The target was ribonuclease HI from Methanomicrobiales.

Target sequence: MSPVLETDGHEDWQVMRGMVLHGYTDGASRGNPGQAACACVLVDTDGKVVATVARVIGIRTNNEAEYQAVIDALNTAGALSATRITVCSDSQLVVRQLRGEYRVRKAHLLELHARVKDLERQFLSVEYRSVGRSDPWIRMADRLCNEALDSANT

Starting nanobody, numbered sequentially along the chain: QVQLQESGGGLVQAGGSLRLSCAASGSISSLNFMGWYRQAPGKLRELVAAIYNDGITNYADSVKGRFTISRDNAKNTVYLQMNSLKAEDTAVYYCNALRIRRGQLDQYWGQGTQVTVSS

All structures and changes in binding described here were computed, and none was checked by experiment.

In round 1, the edit Asn58→Val in the binder's CDR2 ranked lower than the starting design, which remained the template for further edits. Asn58 had only grazed the target's Ser134 and Pro136, and the valine variant could not be placed reliably on the target. A polar amide may suit this edge better than a branched hydrocarbon, but such faint contacts explained little.

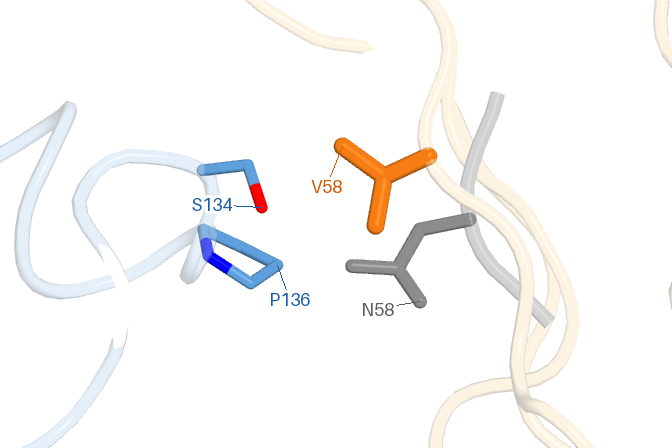
Asn58→Val beside the target's Ser134 and Pro136, with the old side chain in gray, the new one in orange and target residues in blue. Here and below, any dashes link polar atoms that lie close in one sampled model; some don't hold up in repeat predictions, and the text doesn't count them.

Round 2 tried Leu105→Ile in CDR3, which was predicted to diminish binding. Leu105 had rested on a hydrophobic patch formed by the target's Val41, Val49 and Met140; with isoleucine, no dependable complex emerged. Because these side chains have the same size and differ in branching, the patch seemed sensitive to shape.

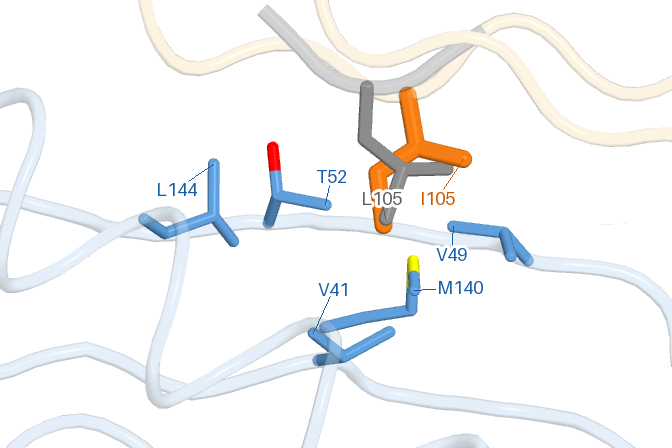
Leu105→Ile with the target's Val41, Val49, Thr52, Met140 and Leu144.

Round 3 combined Asn32→Tyr in CDR1 with Ile100→Trp in CDR3, and the pair ranked lower. Both original residues had lain against the target's Met140 and Arg143, with Ile100 also reaching Leu144 on the same helix. The variant's placement was uncertain. The aromatic rings may have crowded the helix, although neither edit could be blamed individually.

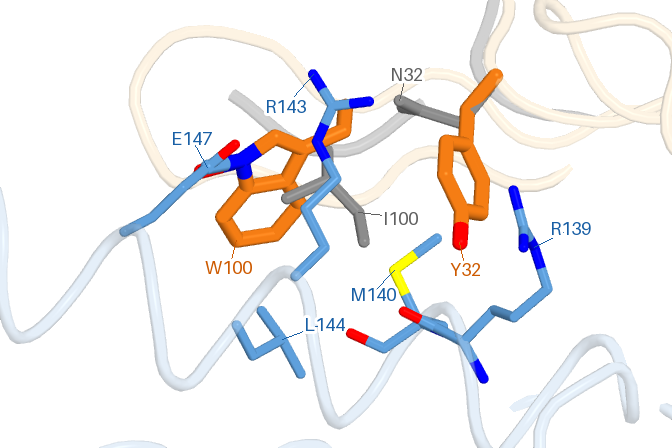
Asn32→Tyr and Ile100→Trp with the target's Arg139, Met140, Arg143, Leu144 and Glu147.

Asn58→Asp in CDR2 and Gly103→Ser in CDR3, made together in round 4, were predicted to diminish binding. Asn58 had been peripheral, whereas the backbone of Gly103 had hydrogen-bonded to the target's Glu147. The variant gave no trustworthy model of the complex. Glycine permits backbone turns that are difficult for serine, so loop strain was one possible cause, and the new charge at position 58 was another.

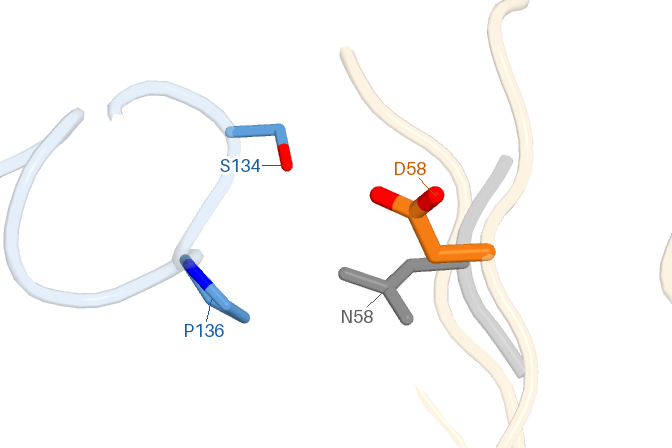
Asn58→Asp, laid onto the template's pose, near the target's Ser134 and Pro136.

In round 5, Asn32→Asp in CDR1 ranked higher and became the template. Asparagine had simply leaned on the target's Met140 and Arg143. Aspartate kept the methionine contact and formed a salt bridge with the arginine. The gain probably came from placing a negative charge beside a positive one with almost no change in size.

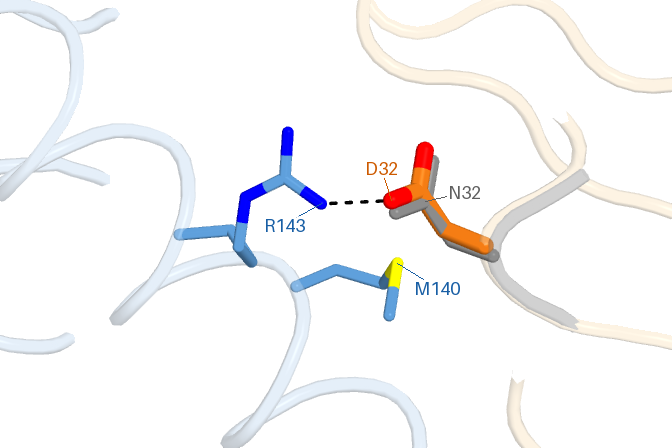
Asn32→Asp with the target's Met140 and Arg143.

Round 6 paired Phe33→Ile in CDR1 with Leu105→Val in CDR3 and ranked far lower than the new template. Phe33 had covered the target's Pro136, and Leu105 the patch of Val41, Val49 and Met140. No reliable arrangement was found for the variant. Valine is shorter than leucine and branches close to the backbone, like the isoleucine of round 2, so it may have fitted poorly, but its effect was not isolated.

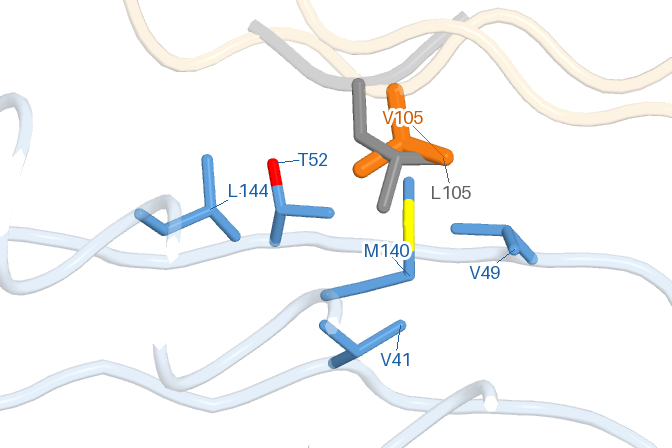
Leu105→Val with the target's Val41, Val49, Thr52, Met140 and Leu144.

The CDR3 edit of round 7, Gln104→Phe, was predicted to diminish binding greatly. Gln104 had merely brushed the target's Leu144, and the phenylalanine variant had no well-defined position on the target. The contacts did not account for so large a loss.

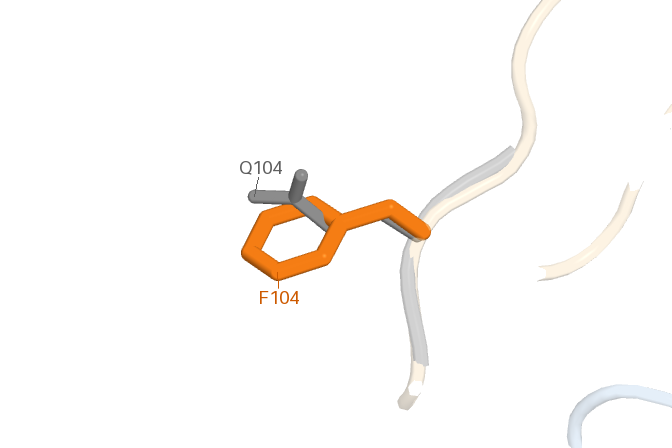
Gln104→Phe, with no target residue near enough to be drawn.

With Ile100→Phe in round 8, the design ranked far lower. Isoleucine had nestled among the target's Met140, Arg143 and Leu144, while phenylalanine left the complex unresolved. Both are hydrophobic, which suggested that the larger, rigid ring was the wrong shape for this face of the helix.

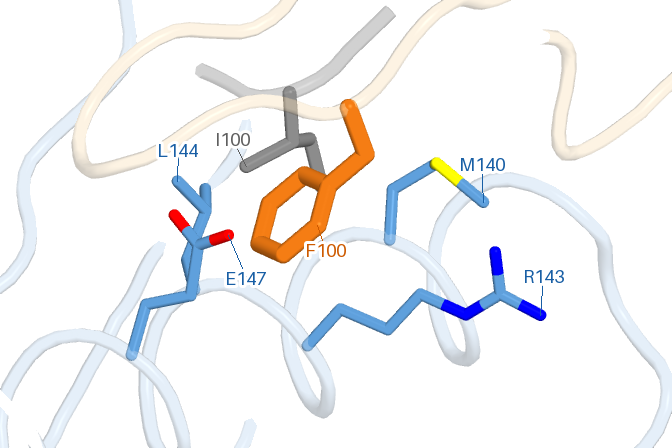
Ile100→Phe with the target's Met140, Arg143, Leu144 and Glu147.

Round 9 tried Ile100→Ser, and predicted binding diminished sharply. The variant could not be positioned with confidence. Small, polar serine would offer little to the target's Met140 and Leu144 or to the hydrocarbon stem of Arg143. Taken with round 8, this implied that position 100 needed a nonpolar side chain of moderate size.

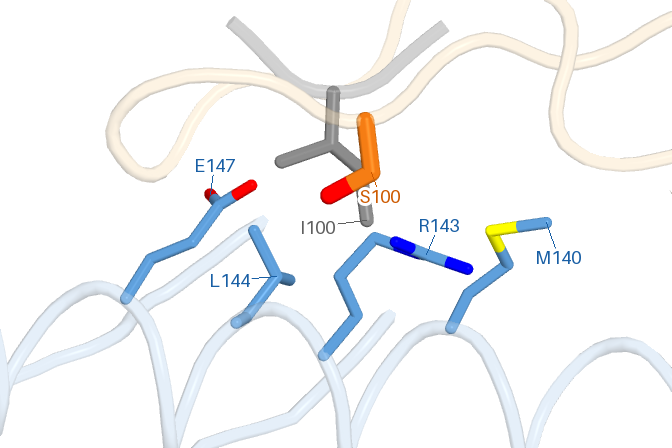
Ile100→Ser with the target's Met140, Arg143, Leu144 and Glu147.

In round 10, Ala50→Val in CDR2 and Leu98→Tyr in CDR3 together ranked far lower. Ala50 had made only glancing contact with the target's Pro136, while Leu98 had pressed against its Trp137 and Met140. The variant yielded no credible complex. Both edits added bulk, and tyrosine brought a hydroxyl toward a hydrophobic surface, so either could have spoiled the fit.

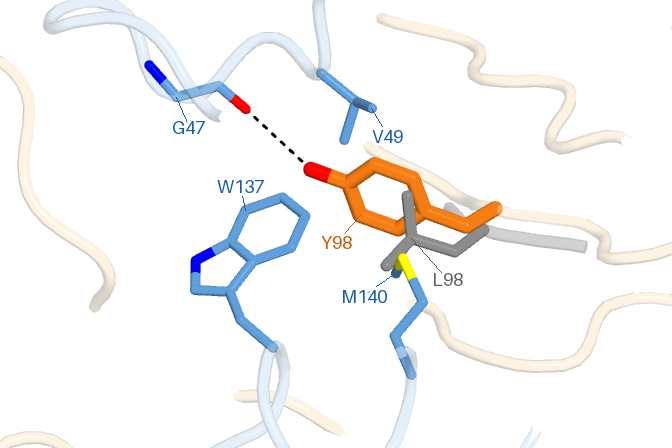
Leu98→Tyr with the target's Gly47, Val49, Trp137 and Met140.

Asp54→Ser in CDR2, the edit of round 11, was predicted to diminish binding, so the round 5 design remained the template. Aspartate had formed a salt bridge with the target's Arg139, which the neutral serine scarcely reached. Losing that bridge with nothing to compensate was the likely cost.

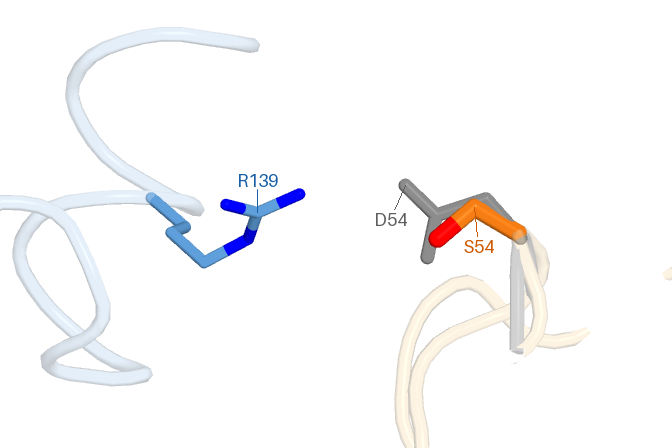
Asp54→Ser with the target's Arg139.

Round 12 introduced Tyr52→Leu in CDR2, which was predicted to boost binding and was carried forward. Tyrosine had hydrogen-bonded to the backbone of the target's Ser134 and lain across Pro136, Arg139 and Met140. Leucine kept the Arg139 contact and gave up the rest. Elsewhere, however, the binder's Phe33, Tyr37 and Asn58 gained contacts with the target's Met140, Gly47 and Pro136, respectively. A smaller nonpolar side chain may have let the wider surface settle more closely, outweighing the lost hydrogen bond.

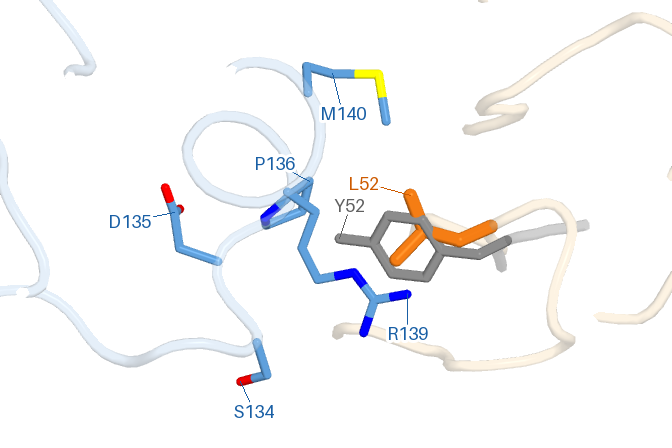
Tyr52→Leu with the target's Ser134, Asp135, Pro136, Arg139 and Met140.

Against this template, Asp32→Tyr in CDR1 and Gly103→Pro in CDR3 ranked far lower in round 13. The variant's binding geometry was uncertain, but each edit removed a group that had been in use. Tyrosine lacks the charge that paired with the target's Arg143. Proline has no backbone NH and stiffens the chain, here at the point where glycine had hydrogen-bonded to the target's Glu147. Their shares of the loss could not be separated.

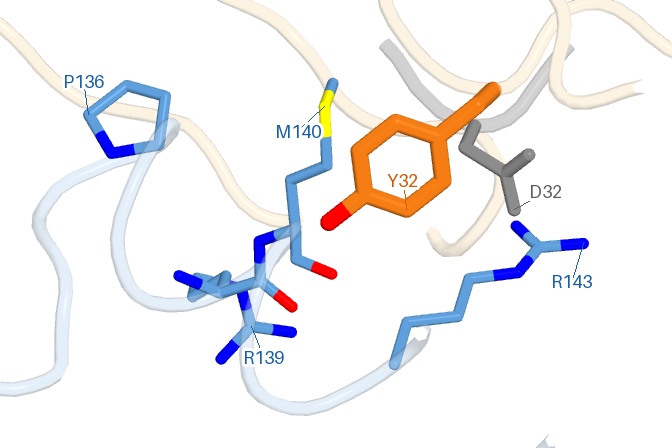
Asp32→Tyr with the target's Pro136, Arg139, Met140 and Arg143.

Round 14 combined Phe33→Ala in CDR1 with Asp54→Gly in CDR2; the design ranked higher, and both edits entered the template. Alanine only skimmed the target's Pro136 and Met140, where the ring had rested, and glycine gave up the salt bridge to Arg139 without forming any lasting contact. Meanwhile, the binder's Leu52 gained the target's Ser134 and Pro136, and its Asn58 shifted from that proline to the serine. The target's Gly47 lost its contact with binder Tyr37 and its backbone hydrogen bond to binder Gln107.

The smaller residues may have allowed CDR2 to reseat, offsetting a loss that serine alone had not made up in round 11. The contacts did not fully explain the gain, and neither edit could take the credit alone.

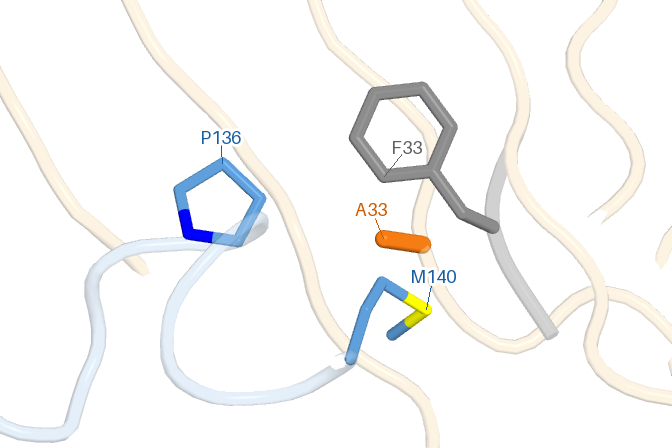
Phe33→Ala with the target's Pro136 and Met140.

In round 15, the neighbouring CDR3 edits Ile100→Val and Arg101→Lys were predicted to boost binding, and both were kept. Valine retained the contacts with the target's Met140, Arg143 and Leu144, added Glu147, and hydrogen-bonded through its backbone to Arg143. Lys101, like the arginine before it, hardly met the target's Glu147. Binder Asp32 gained packing against target Arg143, while binder Gln107 drew away from target Lys48. Valine's shorter, still nonpolar side chain plausibly brought the loop nearer the helix, although it was not tested without the lysine.

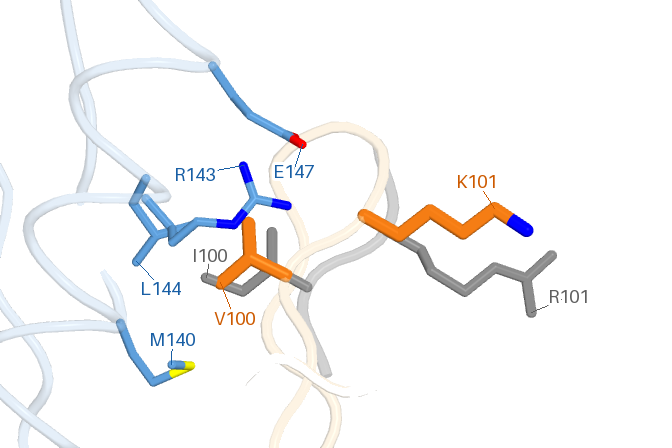
Ile100→Val and Arg101→Lys with the target's Met140, Arg143, Leu144 and Glu147.

Round 16 tested Leu52→Arg in CDR2, which ranked far lower than the updated template. Leucine had fitted against the target's Ser134, Pro136 and Arg139, whereas the arginine variant could not be reliably placed. A long, positive side chain may have both crowded this spot and been repelled by Arg139.

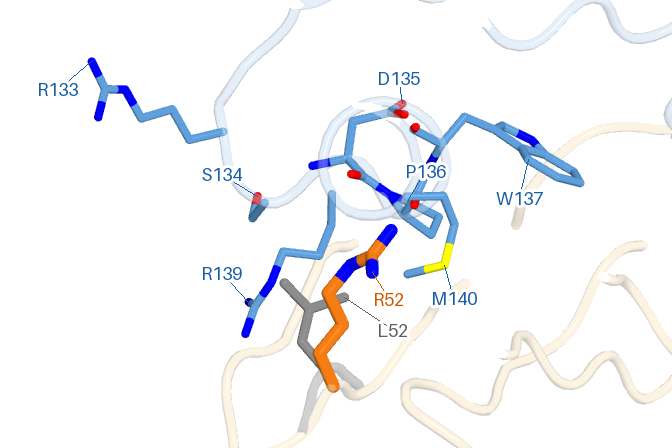
Leu52→Arg, laid onto the template's pose, with target residues including Arg133, Ser134, Pro136 and Arg139.

In round 17, Val100→Asp and Gln107→Trp, both in CDR3, were predicted to diminish binding severely. Val100 had sat on the target's helix, and Gln107 against its Val49. No convincing complex was obtained for the variant. Aspartate would put a negative charge beside the target's hydrophobic Met140 and Leu144 and its acidic Glu147, while tryptophan may have been too bulky. Either or both could have been responsible.

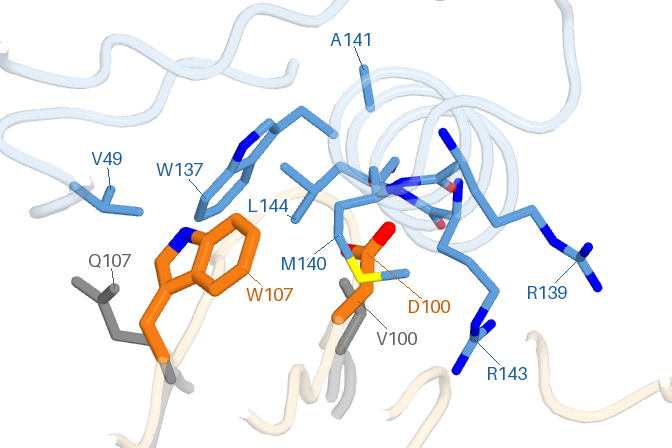
Val100→Asp and Gln107→Trp, laid onto the template's pose, with target residues including Val49, Trp137, Met140, Arg143 and Leu144.

The best design overall was the template from round 15, which ranked far higher than the starting nanobody and had a confidently modelled interface. It carried Asn32→Asp, Phe33→Ala, Tyr52→Leu, Asp54→Gly, Ile100→Val and Arg101→Lys.

Final sequence: QVQLQESGGGLVQAGGSLRLSCAASGSISSLDAMGWYRQAPGKLRELVAAILNGGITNYADSVKGRFTISRDNAKNTVYLQMNSLKAEDTAVYYCNALRVKRGQLDQYWGQGTQVTVSS

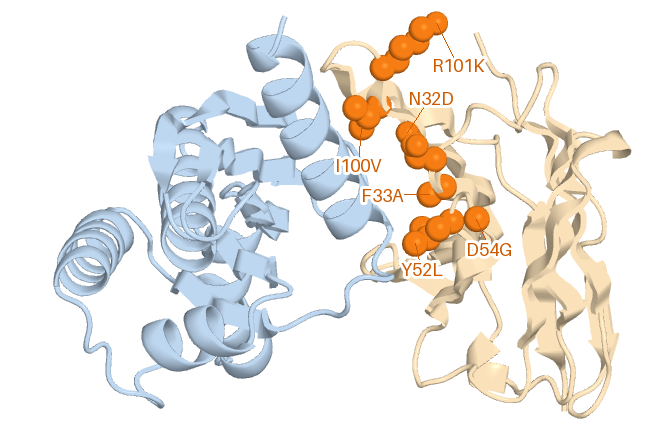
The whole final complex, with the target in pale blue, the binder in pale orange and the side chains that differ from the start as orange spheres.

For this target, the predictions favored a core of modestly sized aliphatic side chains: binder Leu98 on target Pro136, Trp137 and Met140; binder Val100 on the helix from Met140 to Glu147; binder Leu105 on target Val41, Val49, Thr52 and Met140; and binder Leu52 on target Ser134, Pro136 and Arg139. Around this core, they favored aspartate at 32 to pair with the target's Arg143, asparagine at 58 to hydrogen-bond to its Ser134, and a backbone at Arg102 and Gly103 able to bond to its Glu147. The unedited framework also took part, with Tyr37 bonding to the target's Trp137, and Gln39 and Arg45 to its loop around Asp46. Small residues at 33 and 54 were favored as a pair.

The predictions argued against an aromatic or small polar residue at 100, branching near the backbone at 105, arginine at 52, valine at 58, phenylalanine at 104, and serine alone at 54. Large aromatics at 32, 98 and 107, aspartate at 100 and replacements for Gly103 also appeared best avoided, although that evidence came only from paired edits.